The target is a STAS domain-containing protein from Mycobacteriaceae.

Target sequence: MPCSVSTSPGDQAASPTISDGGVPSRLQLATEWHNTTDVRICAAGDFDMSTAREFSEYVFRRAGNCRRLILDLTQVTFFDCAGLSALYHIDERCRTAGVTWTIQPAHCVSRVVQLCDPSGGLPISPAGRFD

Starting nanobody binder, numbered sequentially: QVQLVESGGGVVQPGRSLRLSCAASGFTISDYPMGWYRQAPGKQRELVARILAGSDFTNYADSVKGRFTISRDNSKNTMYLQMNSLKPEDTAVYYCAASEAGGFFDEADYWGQGTQVTVSS

In silico complex, binder last:
């Protein structure tokens, strides 16, 4: 059950993620706790050099009480090696903290991972389910 | 004002047990993820055990699984670490810690002063 980061057309009621200076970020983020310890974090938009630190800091701040984490990147529209580096950073932290995690990729995410992570170390899983 | 105070450390022989206590004040321990960390001389501080907020889920470093048990008593606002079958490798200063937004992905927000555990033959 994916969370949504989209805003309604013509409606300004949504509270988008805000970058430095109060400008809306090109990467919109949302958090959905499925229970006390299982969390889904959704991203929409550009996950690249300009937003990668914002993404990793968001995850670390919002998912601290989890045993399981799903990163729902299905609405990511641009993804590059800075985004990939953020995913490796998250992988390292999850291993240290004993967090089980998976990534639901968009096509652009899958393409970069296939080209730049040939070892297949990242936990890609289109299903995105909790037990 | 948040305070965490550890107690229960000491010098013991290998194979013996110790129970560490972490008395918390200034917040309700069930509302925050909490854990035990240890730091041996010349080593980086490492997470030993954690217990999640609002849950009985616990998680342990591989080196202590089956020997150590983290728990909390919400009525006493106190977290515990039961340490059985102690080994010389468990010698360290043990810290209790509580996290807010960051949880266990990086560093905890609040730390106790630490209690020394020494396991020597």
């Amino acid at each position: 059950m994916p969370c949504s980061v989209s805003t309604s057309p013509g409606d300004q009621a949504a509270s988008p993620t805000i970058s430095d200076g109060g400008v809306p970020s090109r990467l919109q983020l949302a958090t959905e706790w499925h229970n006390t310890t299982d969390v889904r974090i959704c991203a929409a938009g550009d996950f690249d050099m300009s937003t990668a630190r914002e993404f990793s800091e968001y995850v670390f701040r919002r998912a601290g009480n989890c045993r399981r984490l799903i990163l729902d990147l299905t609405q990511v529209t641009f993804f590059d090696c800075a985004g990939l580096s953020a995913l490796y950073h998250i992988d390292e932290r999850c291993r240290t903290a004993g967090v089980t995690w998976t990534i639901q990729p968009a096509h652009c995410v899958s393409r970069v991972v296939q080209l730049c992570d040939p070892s297949g170390g990242l936990p890609i899983s289109p299903a995105g389910r909790f037990d | 004002q948040v305070q965490l105070v550890e107690s229960g450390g000491g010098v013991v022989q290998p194979g013996r047990s110790l129970r560490l206590s972490c008395a918390a004040s200034g917040f309700t321990i069930s509302d925050y993820p909490m854990g035990w960390y240890r730091q041996a001389p010349g080593k980086q501080r490492e997470l030993v055990a954690r217990i999640l907020a609002g849950s009985d889920f616990t998680n342990y470093a591989d080196s202590v699984k089956g020997r150590f048990t983290i728990s909390r008593d919400n009525s006493k606002n106190t977290m515990y670490l039961q340490m059985n079958s102690l080994k010389p490798e468990d010698t360290a200063v043990y810290y209790c810690a509580a996290s807010e937004a960051g949880g266990f992905f990086d560093e905890a927000d609040y730390w106790g002063q630490g209690t020394q555990v020494t396991v020597s033959s």

All structures and binding outcomes here are computed, and none has been measured.

Problem: Binder P33 rests against target N65, while binder N59 grazes target A97 and G98. Should P33T+N59Y be avoided?

Solution: Yes, predicted binding drops sharply, so the starting sequence remains the working design. No reliable pose emerges to show which mutation is responsible.

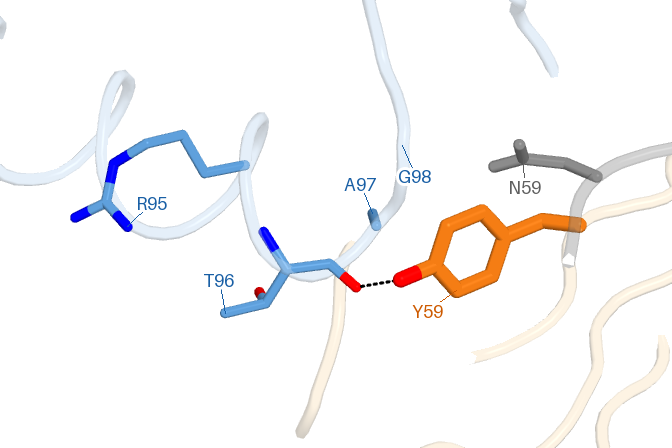
N59Y near target T96, A97 and G98, with the old side chain gray, the new one orange and the target blue. Dashes in these pictures mark polar contacts in a single prediction; the discussion ignores those that don't recur across predictions.

Problem: Binder R50 hydrogen-bonds to the backbone of target C66 and A97, and binder F57 lies against target R67. Does R50W+F57S weaken the interaction?

Solution: Yes, the modelled interaction is far weaker, and its geometry is uncertain. Tryptophan probably cannot reproduce arginine's hydrogen bonds, and serine offers little packing surface.

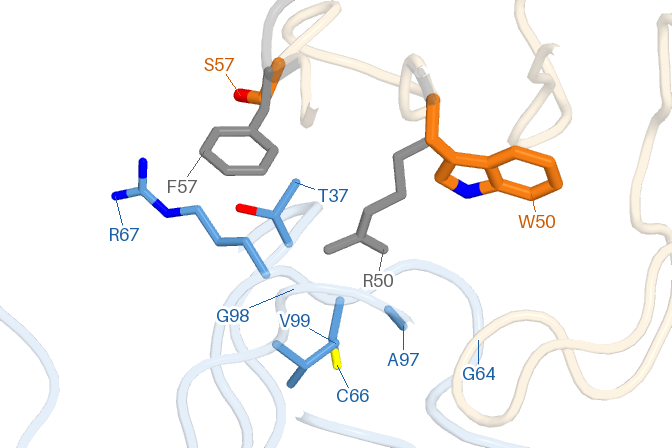
R50W+F57S overlaid on the earlier pose, near target C66, R67 and A97.

Problem: R50K+G54S changes that same arginine and a binder glycine that brushes target T36. Does it tend to improve or spoil binding?

Solution: It is predicted to spoil binding badly, leaving no dependable pose. Lysine keeps the charge but lacks arginine's branched hydrogen-bonding group, which may matter, although G54S could also contribute.

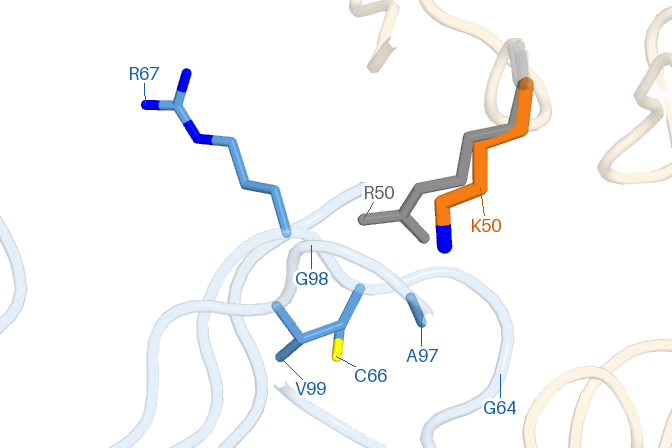
R50K overlaid on the earlier pose, near target C66 and A97.

Problem: R50H+G102L replaces the backbone-binding arginine and binder G102, which lightly touches target F60, R61 and G64. Does this variant bind less well than the working design?

Solution: Yes, far less well in the prediction, which cannot place it reliably. Histidine may be too short to reach the target backbone, and leucine may crowd the interface.

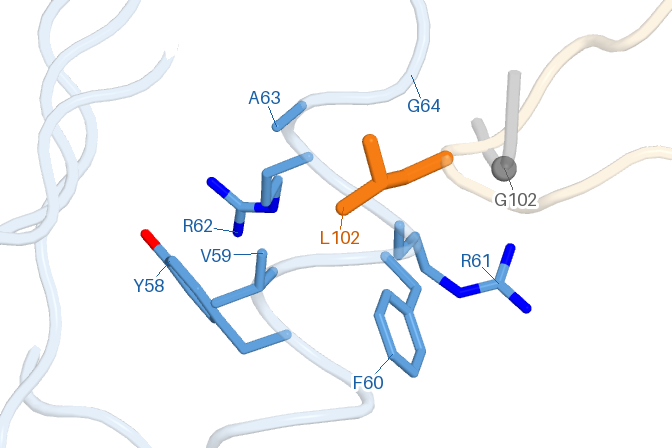
G102L overlaid on the earlier pose, near target F60, R61 and G64.

Problem: The backbone of binder A53 hydrogen-bonds to target N65, and binder D106 forms a salt bridge with target R93. Assess whether A53S+D106Q is likely to gain or lose affinity.

Solution: A large loss is expected, with no trustworthy pose. Neutral glutamine cannot keep the salt bridge, a plausible cause, but the serine's effect cannot be separated.

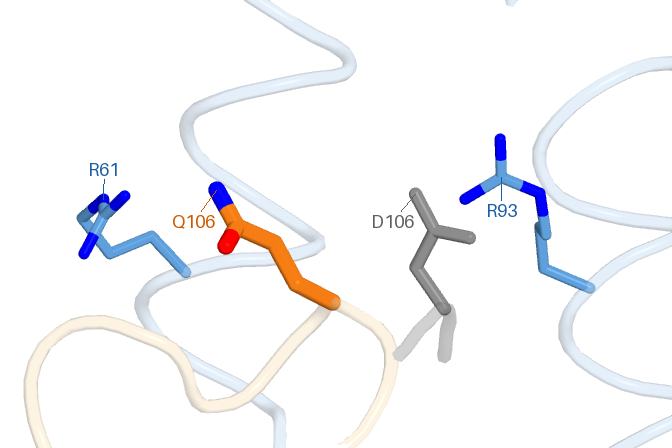
D106Q overlaid on the earlier pose, near target R61 and R93.

Problem: Binder P33 contacts target N65, while binder A101 skims target R61 and G64. Should P33L+A101G be avoided?

Solution: No, it boosts predicted binding and becomes the working design. L33 reaches target G64 as well as N65, and G101 only grazes target R61. Binder G102 gains backbone-to-backbone hydrogen bonds with target G64 and N65, binder L47 meets target A97, and binder F105 leaves target F60, A63 and G64. Glycine's flexibility may let the CDR3 loop resettle while leucine adds packing, but neither mutation is tested alone.

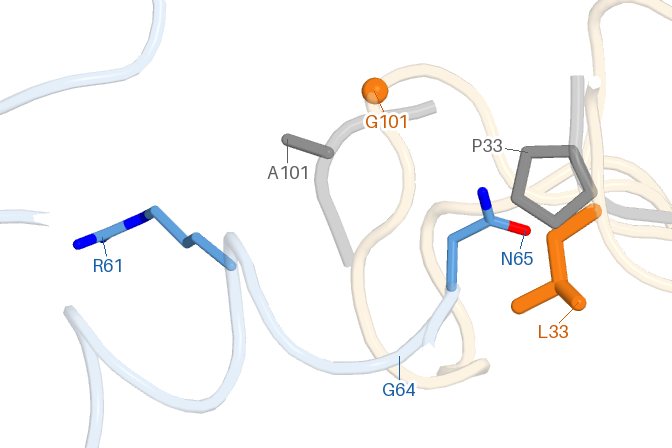
P33L+A101G near target R61, G64 and N65.

Problem: Binder L33 sits against target G64 and N65, and binder R50 now hydrogen-bonds to the backbone of target G64, C66, A97 and G98. Does L33F+R50L weaken the interaction?

Solution: Yes, the predicted interaction weakens greatly, with no settled pose. Leucine's side chain cannot form hydrogen bonds, and phenylalanine may be too bulky.

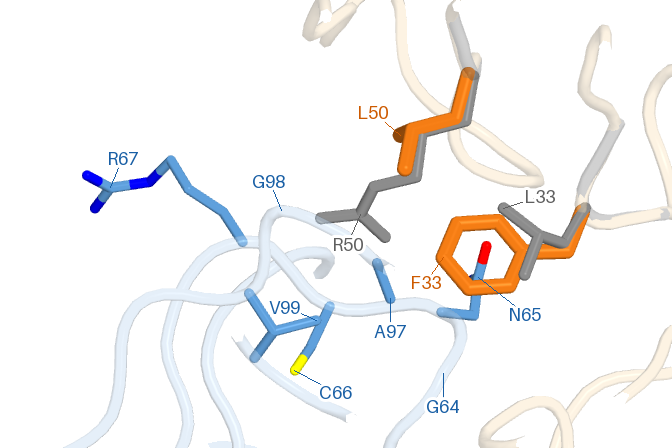
L33F+R50L overlaid on the earlier pose, near target G64, N65, C66 and A97.

Problem: Binder L52 nestles against target T37, N65 and C66, while binder G103 skims target F60, R61, R62 and G64. Does L52I+G103A tend to improve or spoil binding?

Solution: It severely spoils computed binding, and no reliable contacts explain why. Isoleucine's different branching may fit poorly, or the loop may need glycine's freedom.

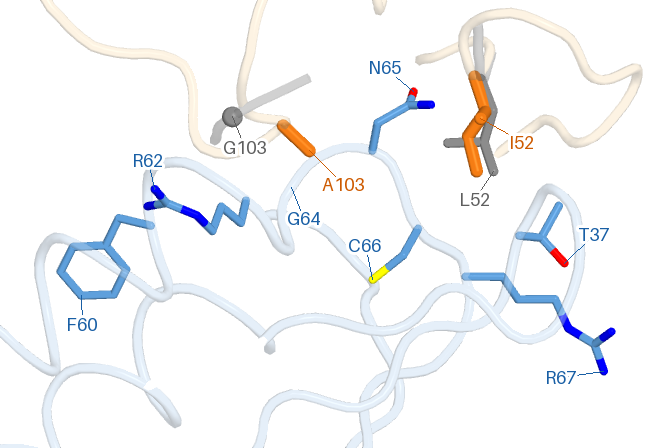
L52I+G103A near target T37, F60, N65 and C66.

Problem: Binder F104 lies among target F60, A63, G64, R93, C94, A97 and V99, with a backbone hydrogen bond to F60. The backbone of binder F105 bonds to target R93. Does F104D+F105E bind less well than the working design?

Solution: Yes, predicted binding is much poorer and the pose is unresolved. Placing charge against this largely nonpolar patch is probably costly.

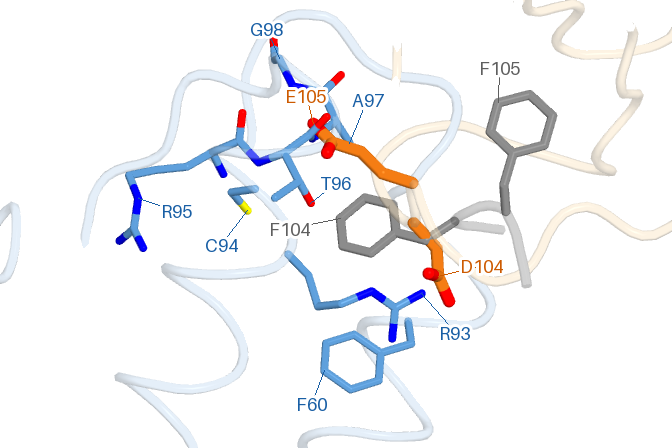
F104D+F105E overlaid on the earlier pose, near target F60, R93 and C94.

Problem: Binder A53 bonds through its backbone to target N65, and binder S55 brushes target T36 and T37. Assess whether A53L+S55T is likely to gain or lose affinity.

Solution: It is expected to lose a great deal. No convincing pose results, so crowding of the CDR2 loop by the larger side chains is only a guess.

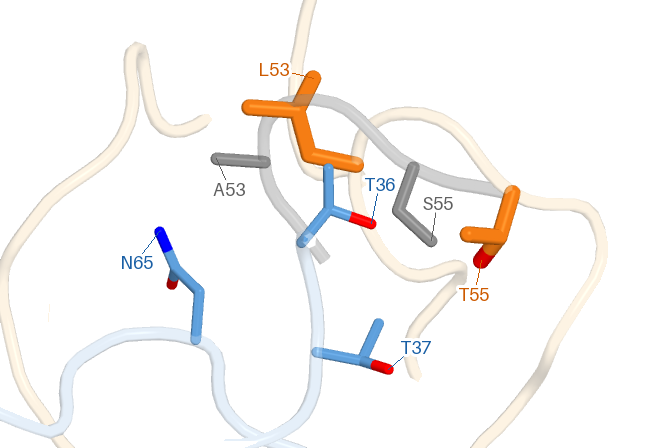
A53L+S55T near target T36, T37 and N65.

Problem: Binder S55 lies at the edge of target T36 and T37, while binder G102 hydrogen-bonds to the backbone of target G64 and N65. Should S55D+G102S be avoided?

Solution: Yes, modelled binding falls steeply, without a credible pose. A side chain at binder position 102 may obstruct the close approach of the backbones, though the added charge could also hurt.

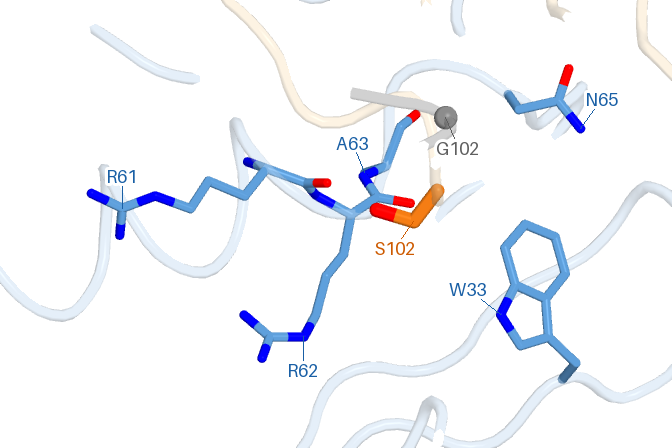
G102S overlaid on the earlier pose, near target R61, A63 and N65.

Problem: Binder G101 just reaches target R61, and binder A108 has no consistent target contact. Does G101P+A108L weaken the interaction?

Solution: Yes, it is predicted to be far weaker. P101 meets target N65, and binder F105 settles against target R93, C94 and A97. However, binder L33 loses target G64 and N65, and binder R50 no longer presses against target A97. Rigid proline may reshape the loop at the expense of more useful contacts.

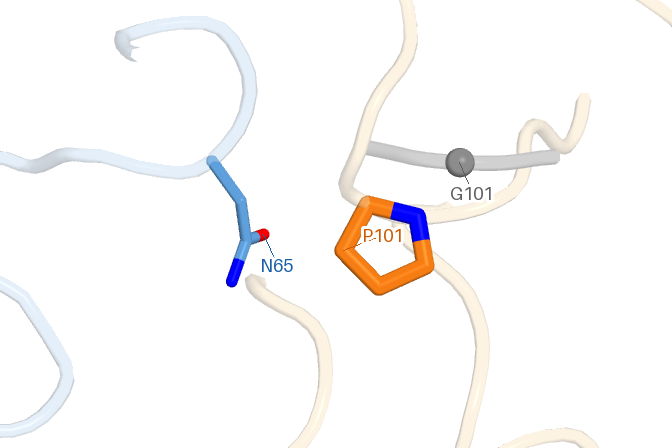
G101P near target N65, with the old binder overlaid on the new pose.

Problem: Binder L52 contacts target T37, N65 and C66, and binder G103 lightly touches the target around F60. Does L52G+G103F tend to improve or spoil binding?

Solution: It is predicted to spoil binding heavily, and the placement is doubtful. Glycine probably leaves a gap where leucine sits, while phenylalanine may overfill the space beside the loop.

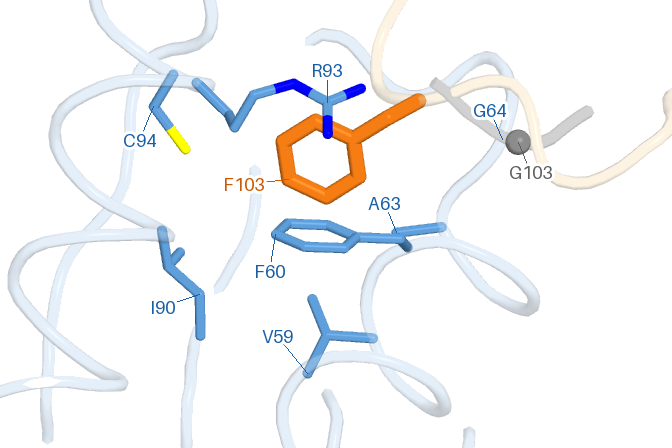
G103F near target F60, I90, R93 and C94.

Problem: Binder R50 bonds to the backbone of target G64, C66, A97 and G98, and binder G102 to that of target G64 and N65. Does R50W+G102T bind less well than the working design?

Solution: Yes, far less well in the model, which finds no clear pose. Both sets of hydrogen bonds may be disrupted at once.

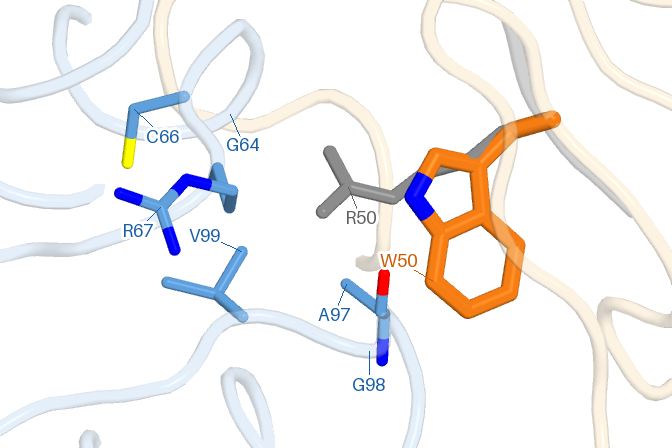
R50W overlaid on the earlier pose, near target G64, C66, A97 and G98.

Problem: Binder F57 leans on target R67, and binder F104 covers the patch around target F60, C94 and V99. Assess whether F57M+F104D is likely to gain or lose affinity.

Solution: A large loss is predicted, with no dependable pose. Methionine retains nonpolar character, so exchanging a well-packed ring for aspartate seems the likelier cause.

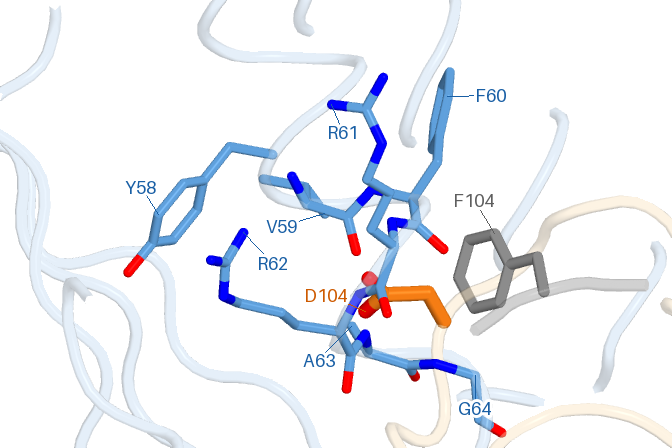
F104D overlaid on the earlier pose, near target F60, A63 and G64.

Problem: Binder L33 contacts target G64 and N65, and binder F105 makes a backbone hydrogen bond to target R93. Should L33A+F105L be avoided?

Solution: No, predicted binding improves greatly, and this variant becomes the working design. A33 keeps contact with target N65, and L105 only grazes target A97. Binder Y37 gains a hydrogen bond to the backbone of target T96, binder F104 reaches target V59, and binder D106 rests against target R93. Binder L47 and R50 lose their packing with target A97, as does binder N59 with target G98. The smaller side chains may let their neighbours seat better, though their separate contributions are unknown.

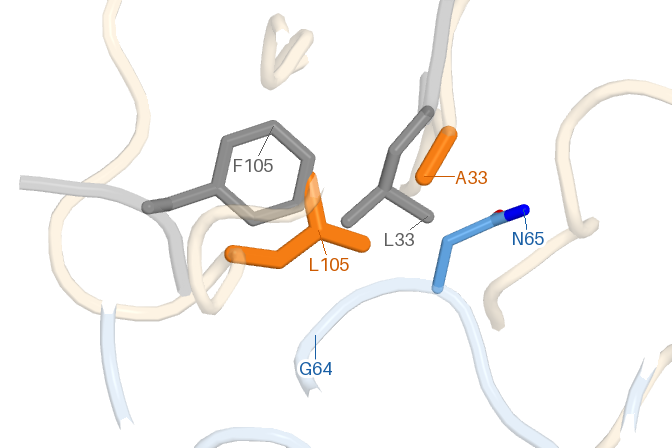
L33A+F105L near target G64 and N65.

Problem: Binder A33 rests on target N65, and binder L105 brushes target A97. Does A33P+L105F, which restores the starting residues there, weaken the interaction?

Solution: Yes, the computed interaction weakens greatly, so the working design stands. The pose shifts, P33 only skims target G64 and N65, and F105 contacts target F60, A63, C66, R93, C94 and V99. Despite other added contacts, binder Y37, R50 and G102 lose hydrogen bonds to target T96, G98 and G64, respectively. The restored ring may compete with binder F104 for the same patch.

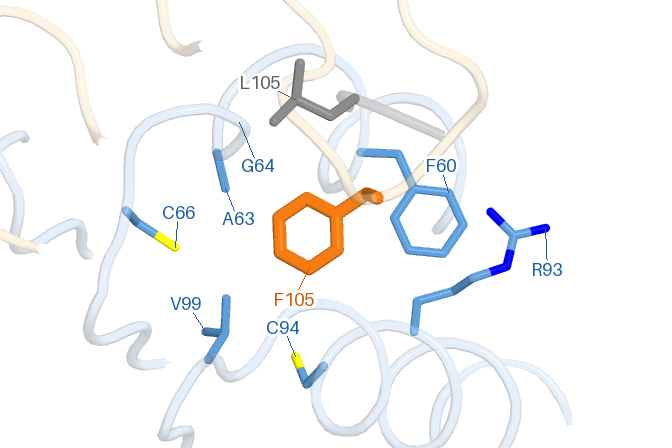
L105F near target F60, R93, C94 and V99, with the old binder overlaid on the new pose.

The best design overall carries P33A+A101G+F105L and is predicted to bind far better than the start, with a confidently modelled interface.

Final sequence: QVQLVESGGGVVQPGRSLRLSCAASGFTISDYAMGWYRQAPGKQRELVARILAGSDFTNYADSVKGRFTISRDNSKNTMYLQMNSLKPEDTAVYYCAASEGGGFLDEADYWGQGTQVTVSS

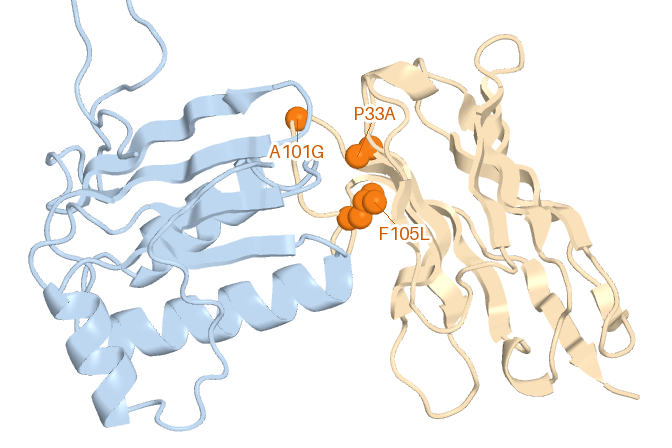
The final complex, with the target pale blue, the binder pale orange and the side chains that differ from the start as orange spheres.

The predictions favor a binder that covers the target's nonpolar patch around F60, C94 and V99 with an aromatic ring, F104, and hydrogen-bonds to the nearby backbone. Binder R50 supplies those bonds to target C66, A97 and G98, supported by binder Y37, N59 and G102. The binder's acidic D106 pairs with target R93, its nonpolar L52 and F57 cover target T37 and N65 to R67, and its A53 backbone bonds to target N65.

On the binder, the predictions also favor glycines at 101 to 103 and alanine at 33 together with leucine at 105. Because the mutations come in pairs, single-position preferences remain inferences. With that caution, the predictions argue against replacing R50 or L52, putting charge at 104, neutralizing D106, or adding bulk or rigidity to the glycine stretch.